# Side-chain changes at a nanobody interface with a bacterial lumazine-binding protein

The site on this bacterial lumazine-binding protein mixes acidic and basic side chains with exposed nonpolar ones. A binder has to cover the nonpolar patches while finding partners for the charges it shields from water. All structures and binding effects described here are computed, and however plausible, none has been measured.

Target sequence: MVIDEIRSFLNDYFDVLQDQNLTKFDNVFDSGSVLYSAQNGAVVVRPFNDYRVMVQGRESPESKDSPRLDEILMIDILSSEMALVKVRLRLFDSIMADYLNLMKVDGQWRIYAKHFHRVGDAI

Starting nanobody: ELQLVESGGGLVQAGGSLTVSCAASGRRFSGYIMAWSRQAPGKERELVAGIDLLGFAHYADTVKGRFTISRDNAKNTLYLQMNSLKPEDTAMYYCAARLGDEVTLSLNYDYWGQGTQVTVSG

This is the structural model for those sequences.
């Protein structure tokens, strides 16, 4: 079922944020994807290549034994090939919330756009 | 561990300019979100500017338009250019670094330098 496929994909997404494995990263994020955030009255724009460089250049949460909080808050299925998902997670000492725009192309779900926001400090 | 050392502080007259620097060592500087904070005598420490890995900068309202944060990843160096300095900018200035995806102006940073003194006489 489509919802089970999306749940499985989201577990892969959560894992990538913790281990920062670039092979897994490339299976989760489409190479044309862009990440966005609104911060201090401006839009942060992170195309795929820039975000990949960021992930490659930093130590992973897993390598620092950082605790995880992986929560799926909403799965809004538009079709068998498109969904909008809301998640909440811990990244190091931050609680993050994401909107993920997912598409299934050639049998593979990937992120095509991500809006991210820091909710606050992790406890 | 990432180590941070500030320099460039000193005495400057009101209306003047000064640039402080932060040299990083021990780990890849390019992998960190960087920030400047300050603490004046008798005041709480406050973040004044932050910059992400790709150069997106945030500023506190008290310094917007006067201060510019920048980073040179090839030199492992963070800068704060301070223009139109006021006596109220007198403080110890600290460099900070953290891991994450988003700049924050909270004090939740993992690594801190020992500071450099900026004194603005008026």
């Amino acid at each position: 079922m489509v919802i089970d496929e999306i749940r499985s994909f989201l577990n892969d997404y959560f894992d990538v944020l913790q281990d920062q494995n670039l092979t897994k990263f490339d299976n989760v994020f489409d190479s044309g994807s862009v990440l966005y955030s609104a911060q201090n009255g401006a839009v942060v724009v992170r195309p795929f290549n820039d975000y990949r460089v960021m992930v490659q250049g930093r130590e992973s949460p897993e390598s620092k034994d950082s605790p995880r909080l992986d929560e799926i808050l909403m799965i809004d299925i538009l079709s068998s090939e498109m969904a909008l998902v809301k998640v909440r997670l811990r990244l190091f000492d931050s609680i993050m919330a994401d909107y993920l725009n997912l598409m299934k192309v050639d049998g593979q779900w990937r992120i095509y756009a991500k809006h991210f926001h820091r909710v606050g400090d992790a406890i | 561990e990432l180590q941070l050392v500030e320099s460039g502080g000193g005495l400057v007259q009101a209306g003047g300019s000064l640039t402080v620097s932060c040299a990083a060592s021990g780990r890849r500087f390019s992998g960190y979100i960087m920030a400047w904070s300050r603490q004046a005598p008798g005041k709480e420490r406050e973040l004044v500017a932050g910059i992400d890995l790709l150069g997106f900068a945030h500023y506190a309202d008290t310094v917007k338009g006067r201060f510019t944060i920048s980073r040179d990843n090839a030199k492992n160096t963070l800068y704060l250019q301070m223009n139109s300095l006021k006596p109220e900018d007198t403080a110890m200035y600290y460099c900070a670094a953290r891991l994450g995806d988003e700049v924050t102006l909270s004090l939740n940073y993992d690594y801190w330098g020992q500071g450099t003194q900026v004194t603005v006489s008026g």

Numbering is sequential along each chain and follows no antibody scheme. Residues belong to the binder unless marked as the target's. Each variant is made from the parent sequence, meaning the best design up to that point.

## G31S, L54P and E102F

G31 in CDR1 grazes target G57 and R58, and L54 in CDR2 rests against target D50 and M54. E102 in CDR3 contacts target Q39 and hydrogen-bonds to the backbone of target R118. In this variant, predicted recognition of the target is far poorer than in the parent sequence. No reliable complex emerges. Proline may distort CDR2, although the three effects cannot be separated.

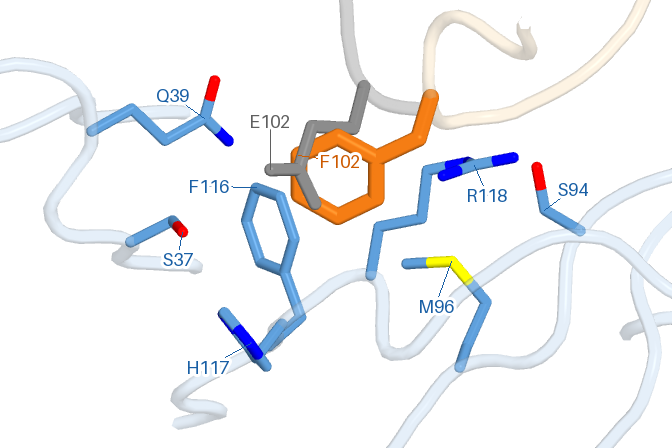
E102F, with the old side chain gray, the new one orange, and target residues including Q39, F116 and R118 blue. In every panel, a dashed line is a polar contact in that particular model; the text follows the consensus of the predictions, so the two can differ.

## D52Q, G100P and Y111K

D52 forms a salt bridge with target R46, the G100 backbone hydrogen-bonds to target R58, and Y111 brushes target K64. When these mutations are introduced, modelled binding is greatly weakened. The binder's placement becomes uncertain, perhaps because glutamine removes a paired charge and proline constrains a bonded backbone.

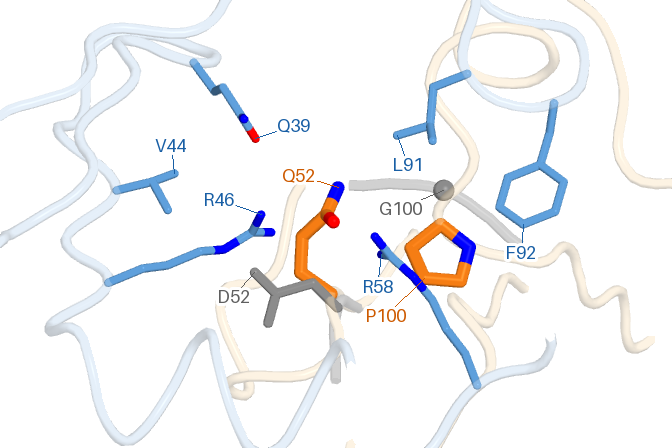
G100P and D52Q, overlaid on the earlier pose, with target R46, R58 and F92.

## F56Y and N108R

F56 lies against target V44, while N108 touches and hydrogen-bonds to target D121. Together, F56Y and N108R seem to enhance predicted affinity, and both are carried forward. Y56 keeps its packing and adds a hydrogen bond to the backbone of target V45. R108 stays against target D121, forms a salt bridge with target D93 and bonds to the backbone of target A122. S106 also gains a hydrogen bond to target D121. Either new polar group could account for the gain.

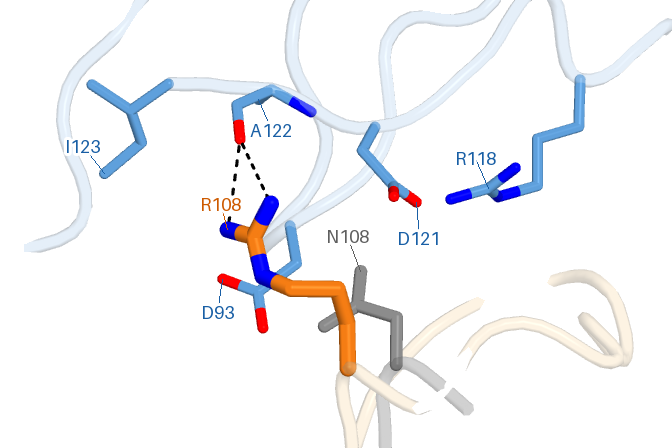
N108R with target D93, D121 and A122.

## G31Y, Y56W and L99Y

G31 sits at the edge of target G57 and R58, Y56 engages target V44 and V45, and L99 lies against target K64 and F92. Under these mutations, computed affinity moves sharply downward. No dependable pose is found, and three larger side chains may crowd the interface.

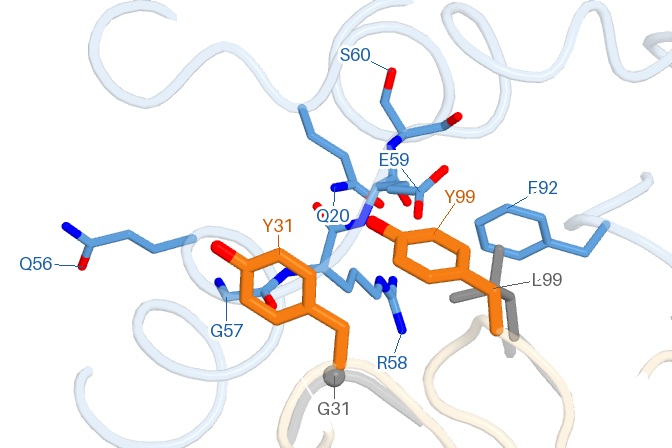
L99Y and G31Y, overlaid on the earlier pose, with target G57, R58 and F92.

## Y56F, T104G and R108N

Y56 contacts target V44 and V45, T104 leans on target R118, and R108 reaches target D93, D121 and A122. Given these mutations, the variant is expected to fall far short of the parent sequence in binding. Its pose is unresolved. It amounts to the starting design plus T104G, so glycine may loosen CDR3 just as the two reversions remove polar contacts.

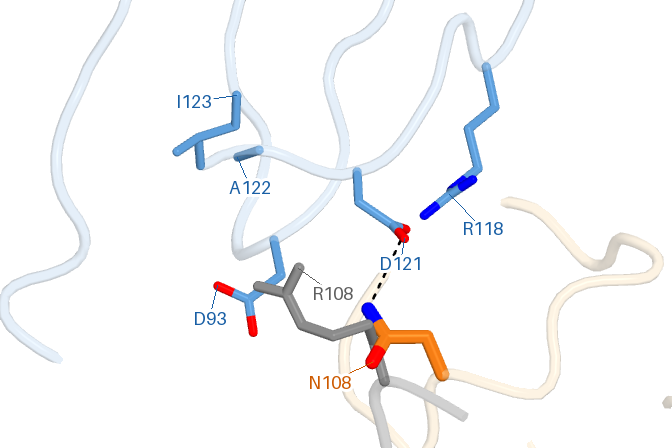
R108N with target D93, R118 and D121.

## T104H

T104 rests against target R118. Once T104H is made, the binder is predicted to grip the target about as tightly as the parent sequence, which is retained. Histidine preserves the contact, suggesting some tolerance here. Elsewhere, H58 gains a hydrogen bond to target N40 and S106 loses its bond to target D121.

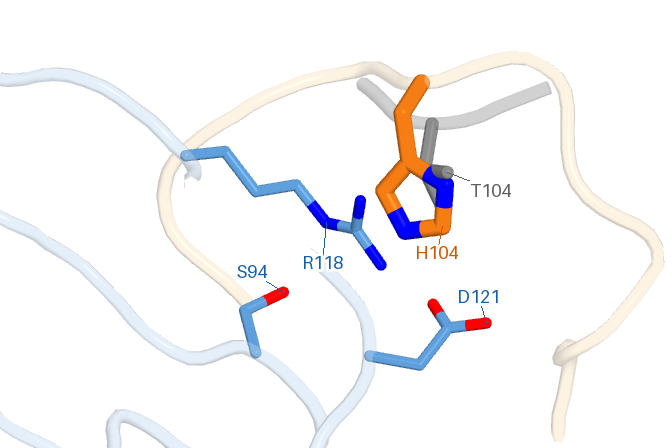
T104H with target S94, R118 and D121.

## R28T, L54V and H58F

R28 skims target Q56, G57 and R58, and L54 contacts target R46, D50 and M54. H58 lies against target Q39 and N40, hydrogen-bonding to the former. In this variant, predicted recognition is improved, and all three mutations enter the parent sequence.

Each new residue touches less: T28 grazes target G57, V54 meets target D50, and F58 meets target N40. However, I33 now packs against target M54 and D101 against target Y51, while Y111 hydrogen-bonds to target E59. T104 and S106 lose contacts with target R118 and D121, respectively. The benefit may come from the loops settling differently.

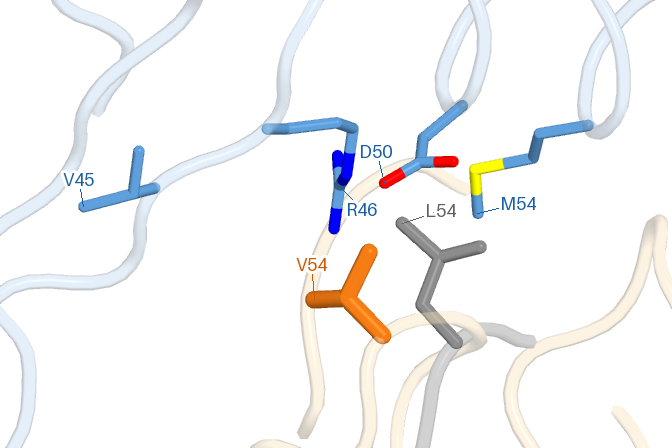
L54V with target R46, D50 and M54.

## G100P and R108K

The G100 backbone bonds to target R58, and R108 now forms salt bridges with target D93 and D121. When G100P and R108K are introduced, computed binding is severely weakened, leaving no trustworthy pose. Lysine keeps the charge, so proline, which restricts the backbone and lacks an amide hydrogen, is the likelier cause, though it is not tested alone.

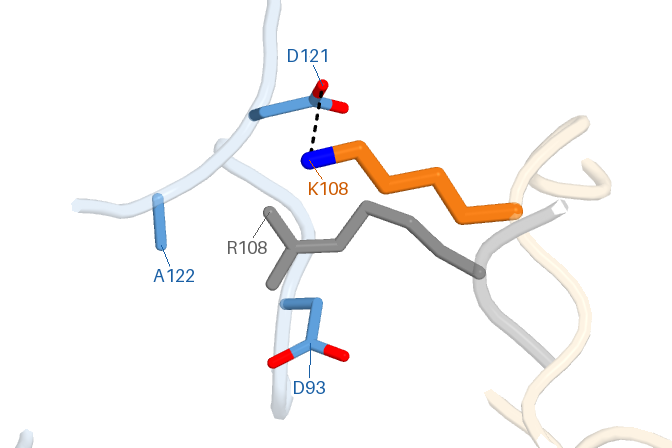
R108K with target D93, D121 and A122.

## V54L

V54 touches target D50. Restoring leucine seems to diminish predicted affinity, so valine stays. L54 additionally reaches target R46 and M54, and T104 regains target R118, but I33 loses target M54 and Y111 loses its bond to target E59. This single mutation suggests that the smaller side chain lets other residues seat better.

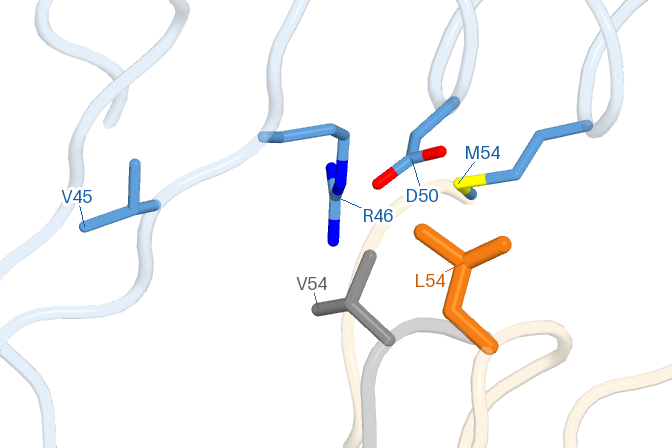
V54L with target R46, D50 and M54.

## V54M and D101H

V54 contacts target D50. D101 forms a salt bridge with target R58, hydrogen-bonds to target Y51, packs against target Y51 and L91, and makes a backbone hydrogen bond with target R46. Under V54M and D101H, modelled affinity drops steeply. No credible complex results. Losing the carboxylate is a plausible cause, and the longer methionine may contribute.

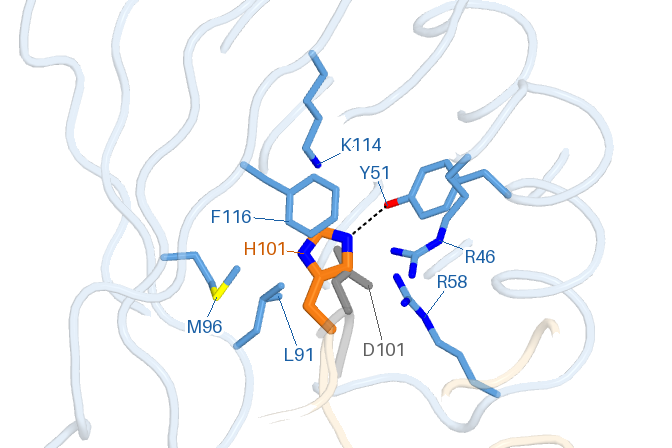
D101H with target R46, Y51, R58 and L91.

## L53F, F58Y and L99D

L53 lies against target D50 and M54, F58 against target N40, and L99 against target K64 and F92. Given these mutations, the variant is expected to bind less well than the parent sequence. F53 trades target M54 for target V53, Y58 adds a hydrogen bond to target Q39, and D99 pairs with target K64 while still touching target F92. Y111 loses its bond to target E59. The new salt bridge may not repay the cost of placing a charge beside an aromatic ring.

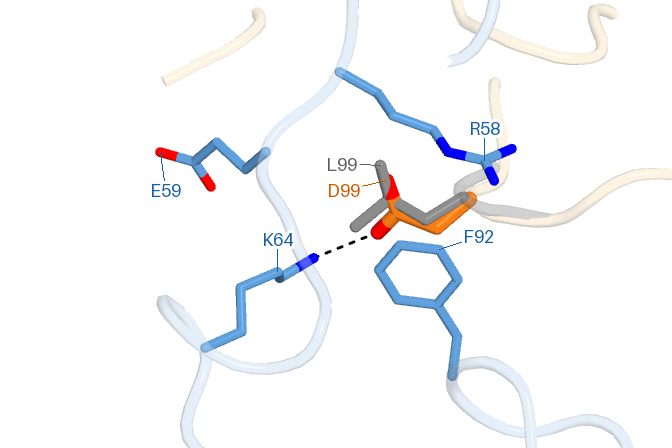
L99D with target K64 and F92.

## L99D and E102F

L99 contacts target K64 and F92, while E102 lies against target M96 and forms a salt bridge with target R118. Once both mutations are made, the binder is predicted to grip far more loosely. D99 again pairs with target K64, and Y111 again loses its bond. F102 packs against target Q39, F116 and R118 but cannot balance the arginine's charge, which may explain the larger loss.

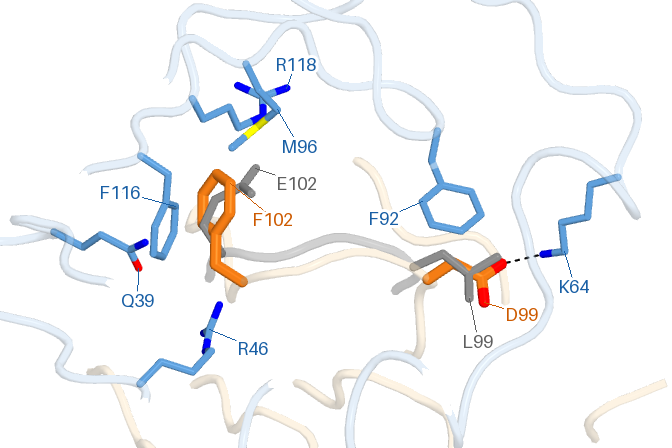
E102F and L99D with target K64, F92, F116 and R118.

## Y56F, F58K and R108N

Y56 touches target V44, F58 touches target N40, and R108 pairs with target D93 and D121. In this variant, computed recognition is much poorer than in the parent sequence. No pose can be assigned with confidence. The loss of the arginine's salt bridges is one possible reason.

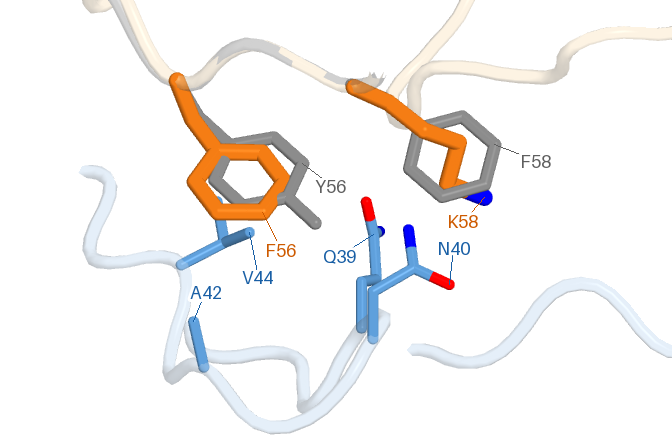
Y56F and F58K, overlaid on the earlier pose, with target Q39, N40 and V44.

## F58H

F58 rests on target N40. When histidine is restored, predicted binding is improved, and the mutation is kept. H58 retains the packing and adds a hydrogen bond to target N40, while R27 gains one to the backbone of target G57. A polar ring probably suits the asparagine amide better, which implies that H58F was not the helpful part of its earlier trio.

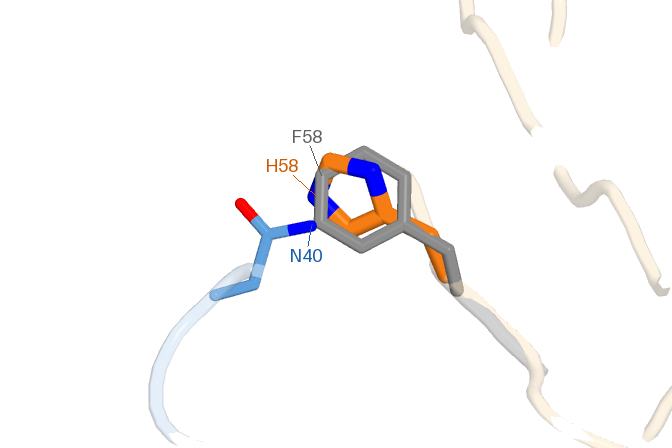
F58H with target N40.

## R98L, D101S and Y111I

R98 hydrogen-bonds to target S94 but lies near the like charge of target R118. D101 engages target R46, Y51, R58 and L91, and Y111 bonds to target E59. These mutations seem to diminish predicted affinity greatly, and no reliable pose remains. Any relief of repulsion is probably outweighed by the polar contacts removed.

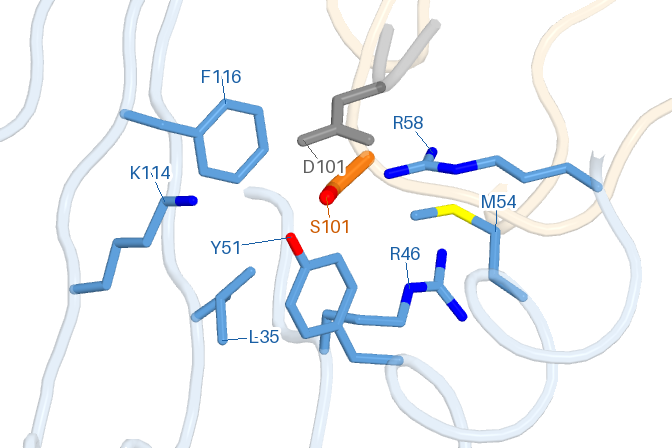
D101S with target R46, Y51 and R58.

## The best design and what the predictions favor

The best design carries R28T, L54V, F56Y and N108R, and is predicted to bind far better than the starting nanobody.

Final sequence: ELQLVESGGGLVQAGGSLTVSCAASGRTFSGYIMAWSRQAPGKERELVAGIDLVGYAHYADTVKGRFTISRDNAKNTLYLQMNSLKPEDTAMYYCAARLGDEVTLSLRYDYWGQGTQVTVSG

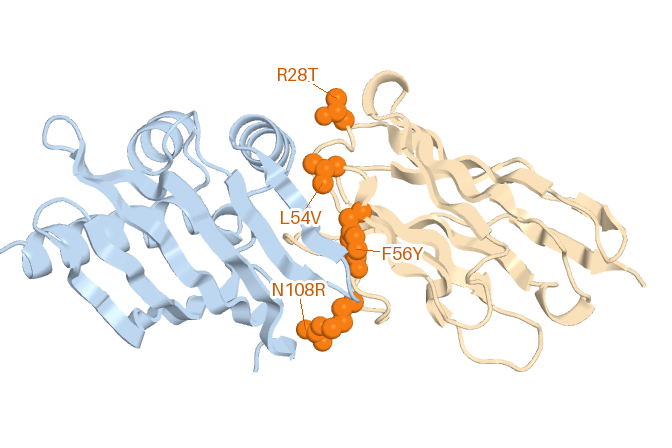
The final complex, with the target pale blue, the binder pale orange, and side chains that differ from the start as orange spheres.

The predictions favor a CDR3 that matches the target's charges: D101 against target R58 and Y51, E102 beside target R118, and R108 reaching target D93 and D121. They also favor glycine at position 100 and a nonpolar leucine at 99 against target F92. These preferences rest on contacts and combined mutations, so individual contributions remain uncertain.

In CDR2, single mutations support compact valine over leucine at 54 and hydrogen-bonding histidine over phenylalanine at 58. In the final model, Y56 covers target V44 and bonds to target N40 and the backbone of target Q39. D52 pairs with target R46, while R27, Y32 and Y111 converge on target E59.

The predictions disfavor combinations that put proline in the contact loops, enlarge several contact residues at once or remove paired charges. Extra contacts at one position can accompany weaker predicted binding, so each side chain is best judged by how the whole interface fits around it.